# Designing a minibinder against CD209 antigen-like protein A

The target is CD209 antigen-like protein A from Priapulus caudatus, possibly just one domain of it.

Target sequence: MMVRSITECSVVCARTQGCTGYNIEITTASRKQCELSAYSDTDVGGAIVTDNNYNFYTKVNSGECPADFVEFRGNCYYIETLNTKTWQKARDHCISMGADLVSLESPGETDFVAPQLPPSWWTGGNDVAVDTQWVWVATGRQVGMCAPIPWGPREPSGGGENYMFAKTSYLRGDDGGSYSTNYVCEKSP

The site includes a target strand around Y57, a helical stretch around I6, and a surface formed by R73, G108 and C146. The binder has 64 residues.

Starting binder: MVYAVYFEDMKGQFKEKEDAKKLVKEILRENGIDVDKVDLDKASIYFKLNKNGVTLTLDQEPPR

A model of the two together, with the target as the first chain:
């Protein structure tokens, strides 16, 4: 169908039963092709489509998160503030729920999670495989690739196997991950 | 990395920040906001657009 703007295509999708996304033509013309679809984020990997003539948009409606999880931007988060664990035990609990320790991969995600916990909590960040090379345990992606990490003074300090935990306004490495604290798990629905 | 615009229950992803900013500007204009008075060069952008809590955000994230 032809639309006059990206916003018009979005409104049509929102009002169309079964629409979960759309493609919109990249053009300078006053009207653009708007193609509605039933695809989900998991079906097409967001909007990374190889067609240079179209941008792709999806509903963020991730379906249902498990009962003890909270939803943000199509992901589910388990925020543990009572039953502190070491890094490995925290990860094991996340895995048992079909999740893993949180990957802080956008500024908006960090701004969502951090206010919901007291100062100390584990993330999935670690340099276990290669010292000083920080990765997210869930994805293998490099820490700081999309979101700068607010490391504390003199952090990260090298040496040993280090695991990332957050304090109030900054992050730190902990050698061996044996400190018992809060944690956040993340999963896709 | 991509630039993501979240509006209502929809997400748009862009390789170029300027394309993401164009969508944000269109939505702001449709909601009566003077786009010339908004800083769209911040790392993360957040607006509430009405009393029902509809949000508009622009953020950088990995593709998903």
């Amino acid at each position: 169908m032809m639309v006059r703007s990206i916003t018009e295509c979005s409104v049509v999708c929102a009002r169309t039963q079964g629409c979960t996304g759309y493609n919109i033509e990249i053009t300078t013309a006053s009207r653009k092709q708007c193609e509605l679809s039933a695809y989900s984020d998991t079906d097409v990997g967001g909007a990374i489509v190889t067609d240079n003539n179209y941008n792709f948009y999806t509903k963020v409606n991730s379906g249902e998160c498990p009962a003890d999880f909270v939803e943000f931007r199509g992901n589910c988060y388990y925020i543990e503030t009572l039953n502190t664990k070491t890094w490995q035990k925290a990860r094991d609990h996340c895995i048992s729920m079909g999740a893993d320790l949180v990957s802080l991969e956008s500024p908006g995600e960090t701004d969502f999670v951090a206010p919901q916990l007291p100062p100390s909590w584990w993330t999935g960040g670690n340099d276990v495989a290669v010292d000083t090379q920080w990765v997210w345990v869930a994805t293998g992606r490099q820490v700081g690739m999309c979101a700068p990490i607010p490391w504390g003074p003199r952090e990260p300090s090298g040496g040993g196997e280090n695991y990332m935990f957050a304090k109030t306004s900054y992050l730190r490495g902990d050698d061996g991950g044996s400190y018992s604290t809060n944690y956040v798990c993340e999963k896709s629905p | 990395m991509v630039y993501a615009v979240y509006f209502e229950d929809m997400k748009g992803q862009f390789k170029e920040k300027e394309d993401a900013k164009k969508l944000v500007k269109e939505i702001l204009r449709e909601n009566g906001i003077d786009v010339d008075k908004v800083d769209l060069d911040k790392a993360s952008i957040y607006f509430k657009l009405n009393k029902n809590g509809v949000t508009l955000t622009l953020d950088q994230e990995p593709p998903r």

All structures and binding outcomes here are computed predictions, not measurements. Each design is made from, and compared with, the best so far, called the working design. Substitutions are always in the binder, and target residues are marked as such.

## Design 1: E26->D / D59->G / P62->M

What follows from changing the helix, strand 4 and the tail together?

Result: The design ranks worse, and the model cannot place it reliably. In the starting binder, D59 forms a salt bridge with target R73, P62 rests against target E105, R141 and C146, and E26 only grazes the target. Glycine cannot form that bridge and methionine lacks proline's rigidity, so either could contribute.

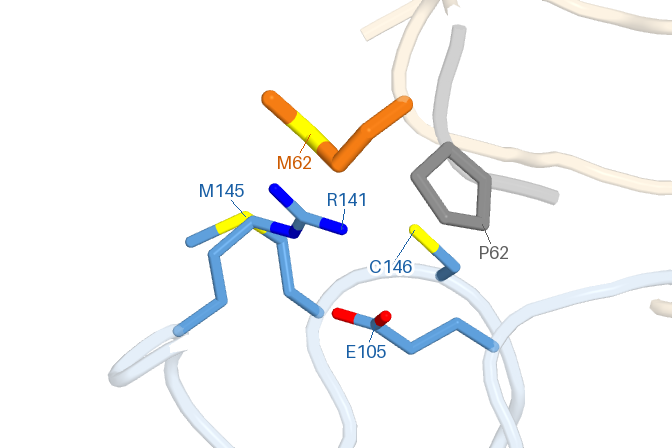
P62->M near target E105, R141 and C146, with the old side chain gray, the new one orange and target residues blue. Throughout, dashed lines are the polar contacts of just the one model drawn; the description keeps to bonds found in a majority of the models.

## Design 2: M1->L / Q13->R / L23->A

How does the binder fare with a new first residue, an added charge and a smaller helix residue?

Result: It scores below the working design, with no dependable placement. Originally M1 contacts target M145 and C146, Q13 meets target G46, and L23 lies against target I6 and Y57. These contacts do not reveal which change matters.

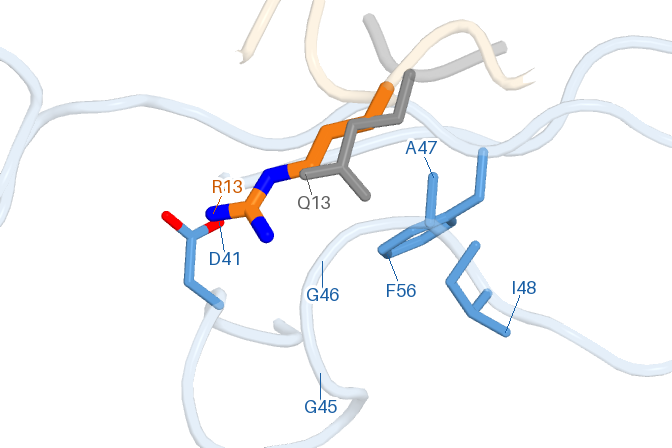
Q13->R near target G46 and I48, with the variant overlaid on the earlier design's pose.

## Design 3: M10->F / K11->R / V54->F

What do two new aromatic rings and an arginine do in the strands?

Result: The design ranks far higher and becomes the working design. F10 occupies methionine's place among target C13, Y22, T58 and K59, adding target S10 but losing target Y57. A rigid ring plausibly fills this pocket better. R11 keeps the backbone hydrogen bond to target T58, while F54 makes no consistent contact. Binder F7 and E30 now reach target I6. The gain belongs to the set as a whole.

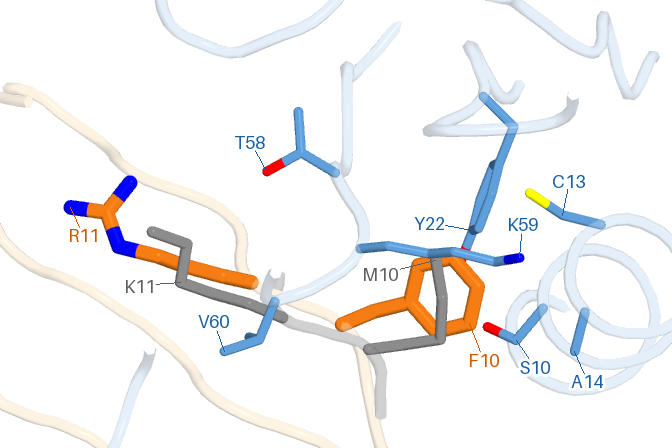
M10->F / K11->R with target S10, C13, Y22, T58 and K59.

## Design 4: R11->D / Q13->F / Y46->S

What happens with a charge reversal, one ring added and another removed?

Result: The set is predicted to be very harmful, and its position on the target is uncertain. Serine gives up the Y46 ring, which lies against target P107 and G108 and hydrogen-bonds to target D111. Q13 previously contacts target I48. D11 could still pair its backbone with target T58, but might be repelled by nearby target D41.

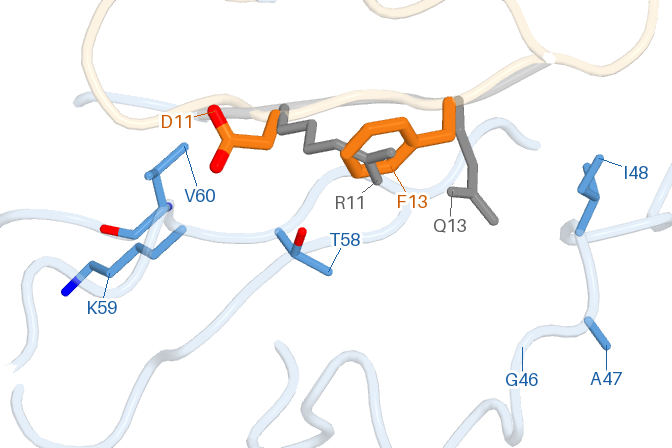
R11->D / Q13->F near target I48, T58 and V60, with the variant overlaid on the earlier design's pose.

## Design 5: R11->K / I45->V

How do two conservative strand substitutions compare?

Result: They rank lower. K11 retains the backbone bond to target T58 and adds contact with target V60. The shorter V45 loses isoleucine's contacts with target P107 and P148. Elsewhere, binder E30 leaves target I6 and T7, and binder E61 loses a salt bridge to target R73. Even small chemical changes can accompany shifts across the interface.

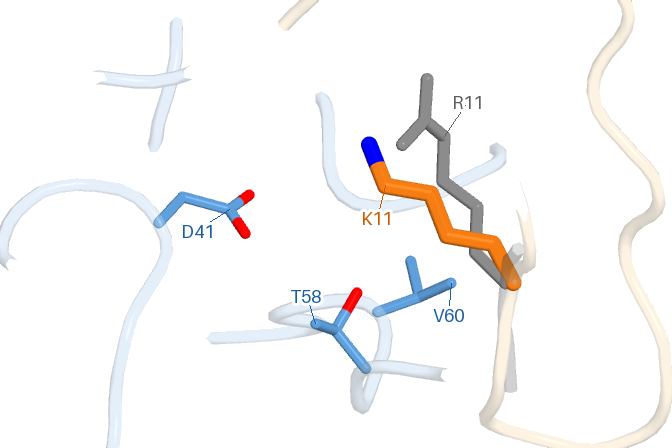
R11->K with target D41, T58 and V60.

## Design 6: G12->A / L23->A

What is the effect of alanine in both strand 2 and the helix?

Result: This pair scores above the working design and replaces it. A12 gains a methyl group against target Y57, which glycine hardly reaches, while A23 largely withdraws from that ring. Binder F10 now contacts it too. Alanine also suits a strand better than glycine does. L23->A appears in the lower-ranking design 2 as well, so its effect cannot be read apart from its companions.

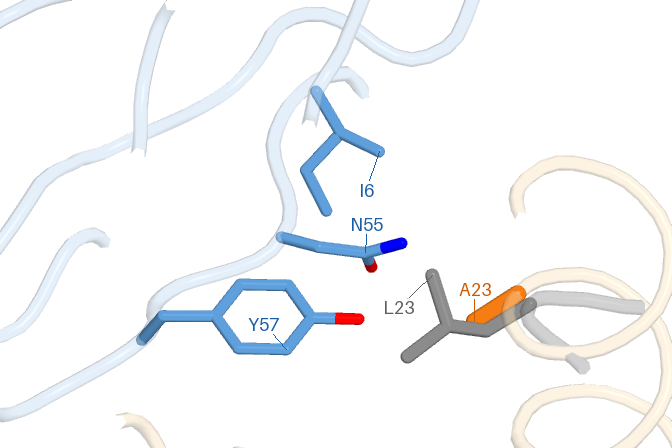
L23->A with target I6, N55 and Y57.

## Design 7: F7->L / E26->Q / V35->P

How does the design respond to a smaller hydrophobic residue, a neutralized acid and a loop proline?

Result: It ranks better, and all three substitutions carry forward. L7 preserves the contacts with target I6 and T7. Q26 trades a salt bridge with target K32 for contact with target I6 and a hydrogen bond to the target T27 backbone, which its amide can donate. Position 35 stays off the interface. Binder F54 now meets target T7 and V11, suggesting a closer fit along this helix.

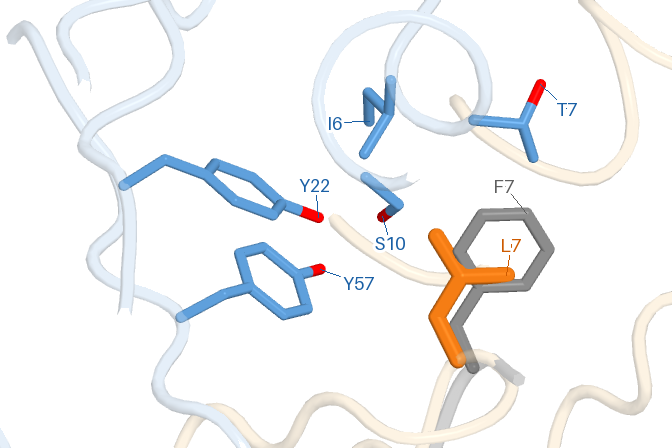
F7->L with target I6, T7 and Y57.

## Design 8: S44->D / Q60->E

What comes of adding two negative charges?

Result: The design scores below the working design. D44 loses serine's contact with target P107. E60 still touches target C146 but no longer hydrogen-bonds to its backbone, perhaps because a carboxylate cannot donate as glutamine does. Binder L7 and F54 also lose contact with target T7.

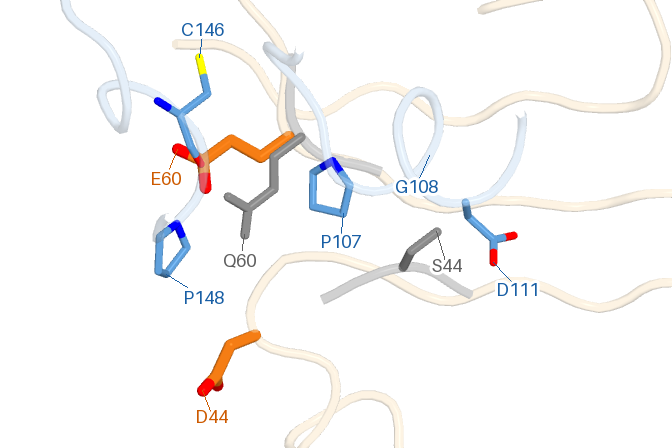
Q60->E / S44->D with target P107, D111 and C146.

## Design 9: A12->E / E30->D / E61->Q

What happens when acids are added, shortened and neutralized?

Result: The design ranks far worse. E12 actually adds contacts with target N55 and F56, and position 61 remains marginal. D30 keeps the salt bridge to target K32 but loses target S5 and the hydrogen bond to the target I6 backbone. Binder Q26 also leaves target I6. Aspartate may be too short to serve both sides.

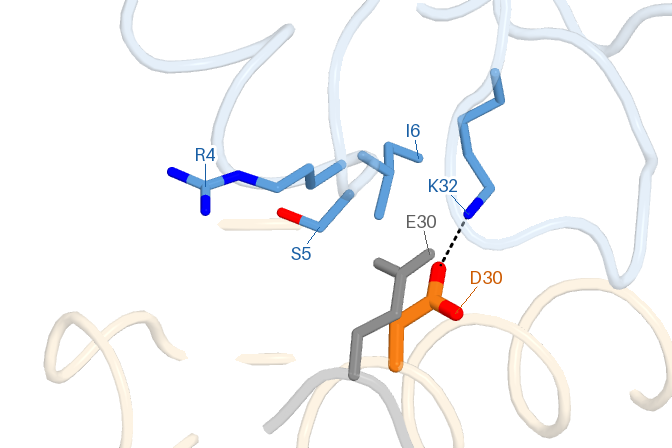
E30->D with target S5, I6 and K32.

## Design 10: N50->G / N52->I

What does replacing two loop asparagines do?

Result: The pair is predicted to be harmless, ranking about the same, and the working design stays. Position 50 has no consistent contact either way. I52 cannot make asparagine's hydrogen bond to target T7 and only brushes target V11 and R15. Binder N31 bonds to target T7 instead, possibly compensating.

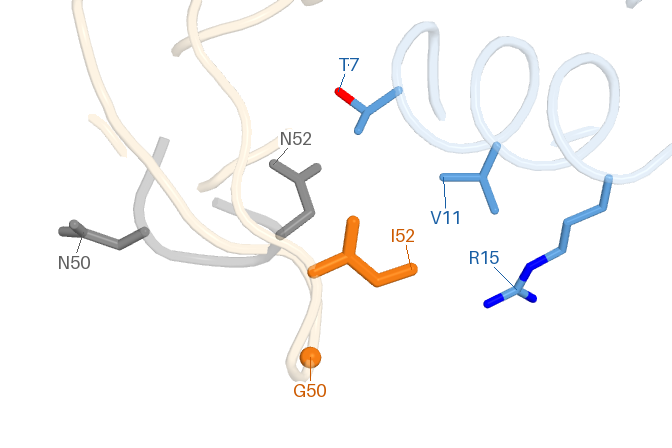
N52->I / N50->G with target T7, V11 and R15.

## Design 11: E30->T / D59->L / E61->Y

How does the binder behave with three acids made neutral?

Result: It ranks far lower, and no reliable complex emerges. Leucine cannot reproduce D59's salt bridge with target R73 or its hydrogen bonds to target S106 and the G108 backbone. Threonine cannot form E30's bridge to target K32. E61 has little contact to lose, so the other two are likelier causes.

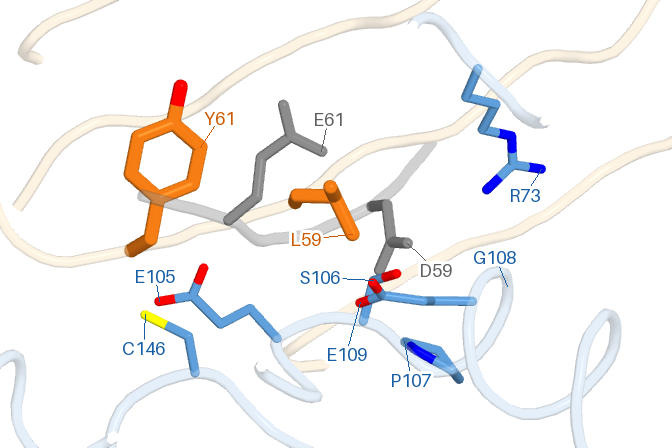
D59->L / E61->Y with target R73, S106, P107 and G108.

## Design 12: V5->Q / D9->A / S44->I

What follows from changing polarity in strand 1 and two loops?

Result: These substitutions are predicted to be strongly harmful, leaving the binding mode unresolved. Beforehand, V5 skims target Y57, D9 pairs its backbone with target V60, and S44 touches target P107. Alanine could keep that backbone bond, so contacts alone do not explain the drop. Altered folding or crowding is possible.

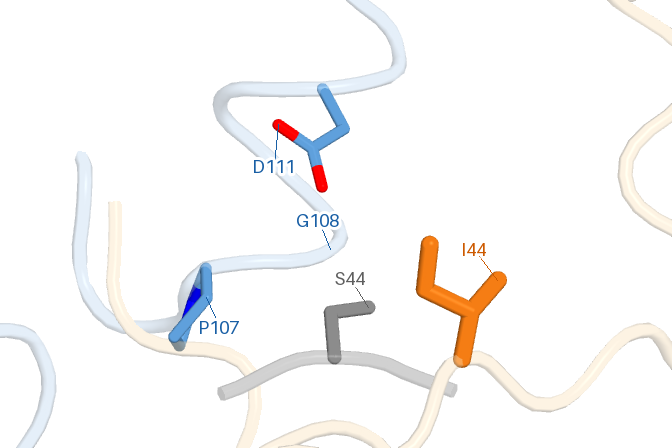
S44->I near target P107, G108 and D111, with the variant overlaid on the earlier design's pose.

## Design 13: Y6->L / D9->E / F10->Y

How do a lost ring, a longer acid and an added hydroxyl fare?

Result: Together they rank worse. L6 keeps contact with target R73 but loses target V60. E9 retains its backbone bond and adds target K59. Y10 hydrogen-bonds to the target A14 backbone but loses contact with target T58. The new hydrogen bond may not repay the lost packing.

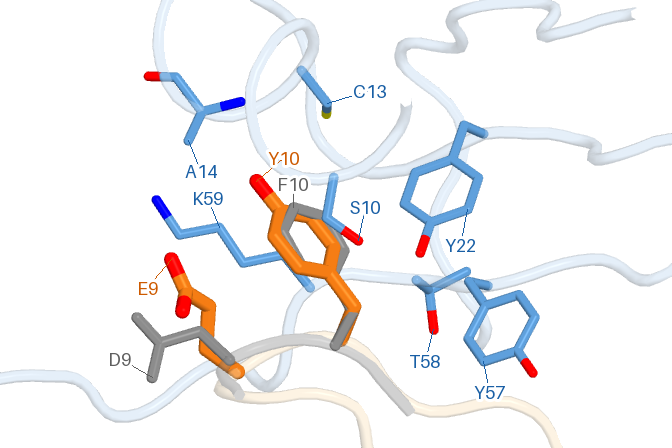
F10->Y / D9->E with target C13, A14, Y22 and K59.

## Design 14: E30->R / F54->K / R64->L

What happens when charges change in the helix, strand 4 and the tail?

Result: The design scores far below the working design. R30 puts a positive charge beside target K32, turning an attraction into a likely repulsion. K54 keeps target T7 but loses the hydrophobic contact with target V11. L64 exchanges a hydrogen bond to the target R73 backbone for contact with target D41.

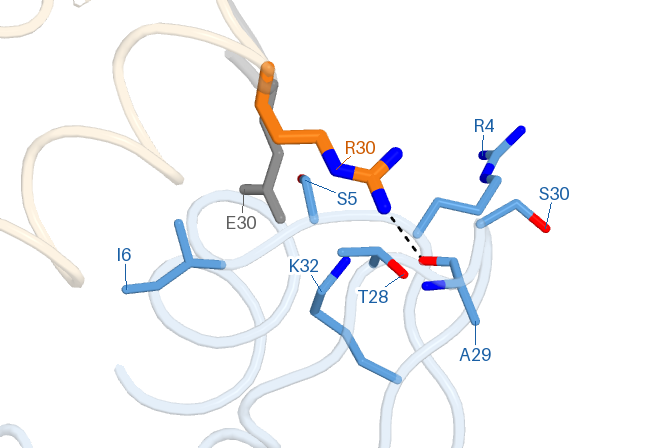
E30->R with target R4, S5, I6 and K32.

## Design 15: R11->Q / S44->D / L49->I

What is the effect of a net shift toward negative charge, plus a leucine isomer?

Result: The design ranks lower. Q11 keeps the backbone bond to target T58 but loses the salt bridge that R11 makes with target D41 in the working design. Position 49 contributes little either way. As in design 8, D44 leaves target P107 and binder L7 and F54 leave target T7, hinting that the shared aspartate shifts the binder.

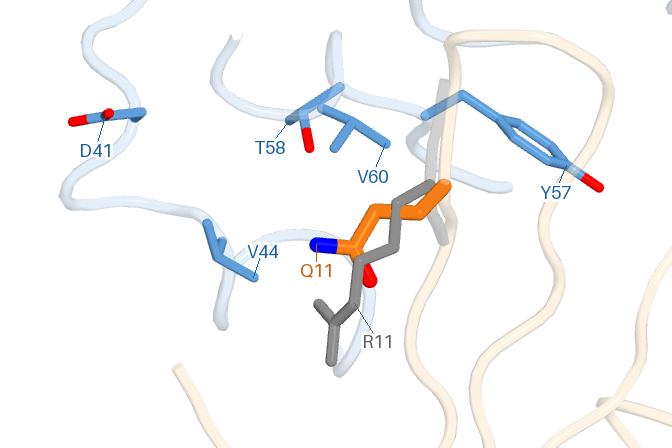
R11->Q with target D41, T58 and V60.

## Design 16: L7->D / D9->I / Q60->L

What results from one new acid and two new hydrophobic residues?

Result: The design ranks much worse and has no trustworthy placement. D7 puts a charge where leucine meets target I6 and T7, probably a costly burial. I9 may distort the loop that pairs with target V60. L60 cannot supply glutamine's hydrogen bond to the target C146 backbone.

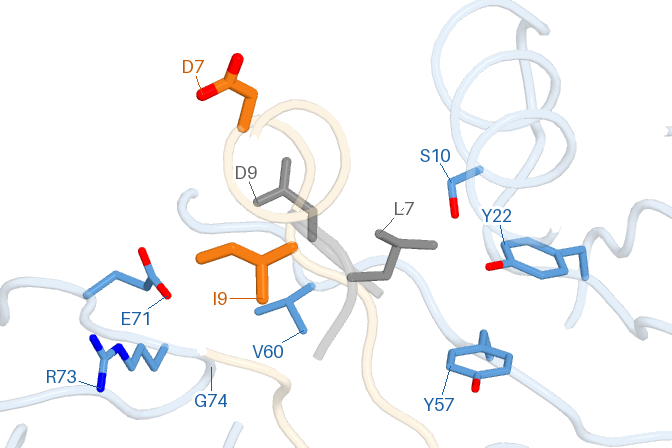
D9->I / L7->D with target S10, Y57, V60 and R73.

## What this target wants from a binder

Design 7 is the overall best, ranking far above the start with a confidently predicted interface. It carries F7->L / M10->F / K11->R / G12->A / L23->A / E26->Q / V35->P / V54->F.

Final binder: MVYAVYLEDFRAQFKEKEDAKKAVKQILRENGIDPDKVDLDKASIYFKLNKNGFTLTLDQEPPR

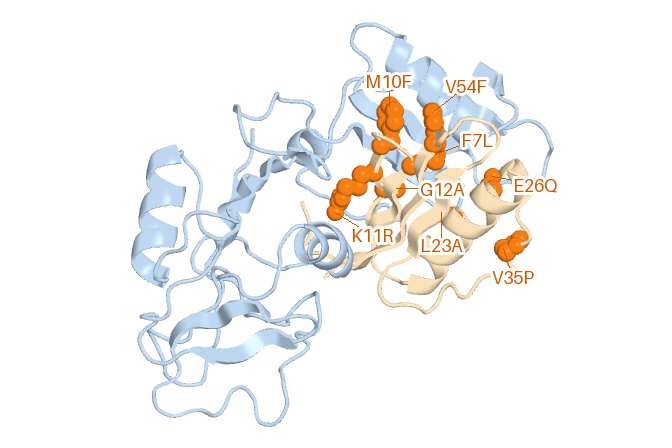
The final complex, with the target pale blue, the binder pale orange and side chains that differ from the start as orange spheres.

Substitutions come in groups, so preferences at single positions are inferences. The predictions favor backbone pairing from binder positions 9 and 11 to target V60 and T58, with aspartate at 9 and arginine at 11, near target D41. Beside these, they favor phenylalanine at 10 in the pocket around target C13 and Y22, and alanine at 12 against target Y57.

Along the target I6 helix, they favor hydrophobic L7 and F54 and an amide at 26. Binder E30 has the length and charge to reach both the target I6 backbone and target K32. On the other side, they favor binder Y6 and D59 at target R73, with Q60 and P62 at target C146.

The predictions argue against shortening, neutralizing or reversing E30, removing the acid at 59, charging 7 or 54, and replacing the small S44 with aspartate or isoleucine. Loop positions 50 and 52 appear more tolerant.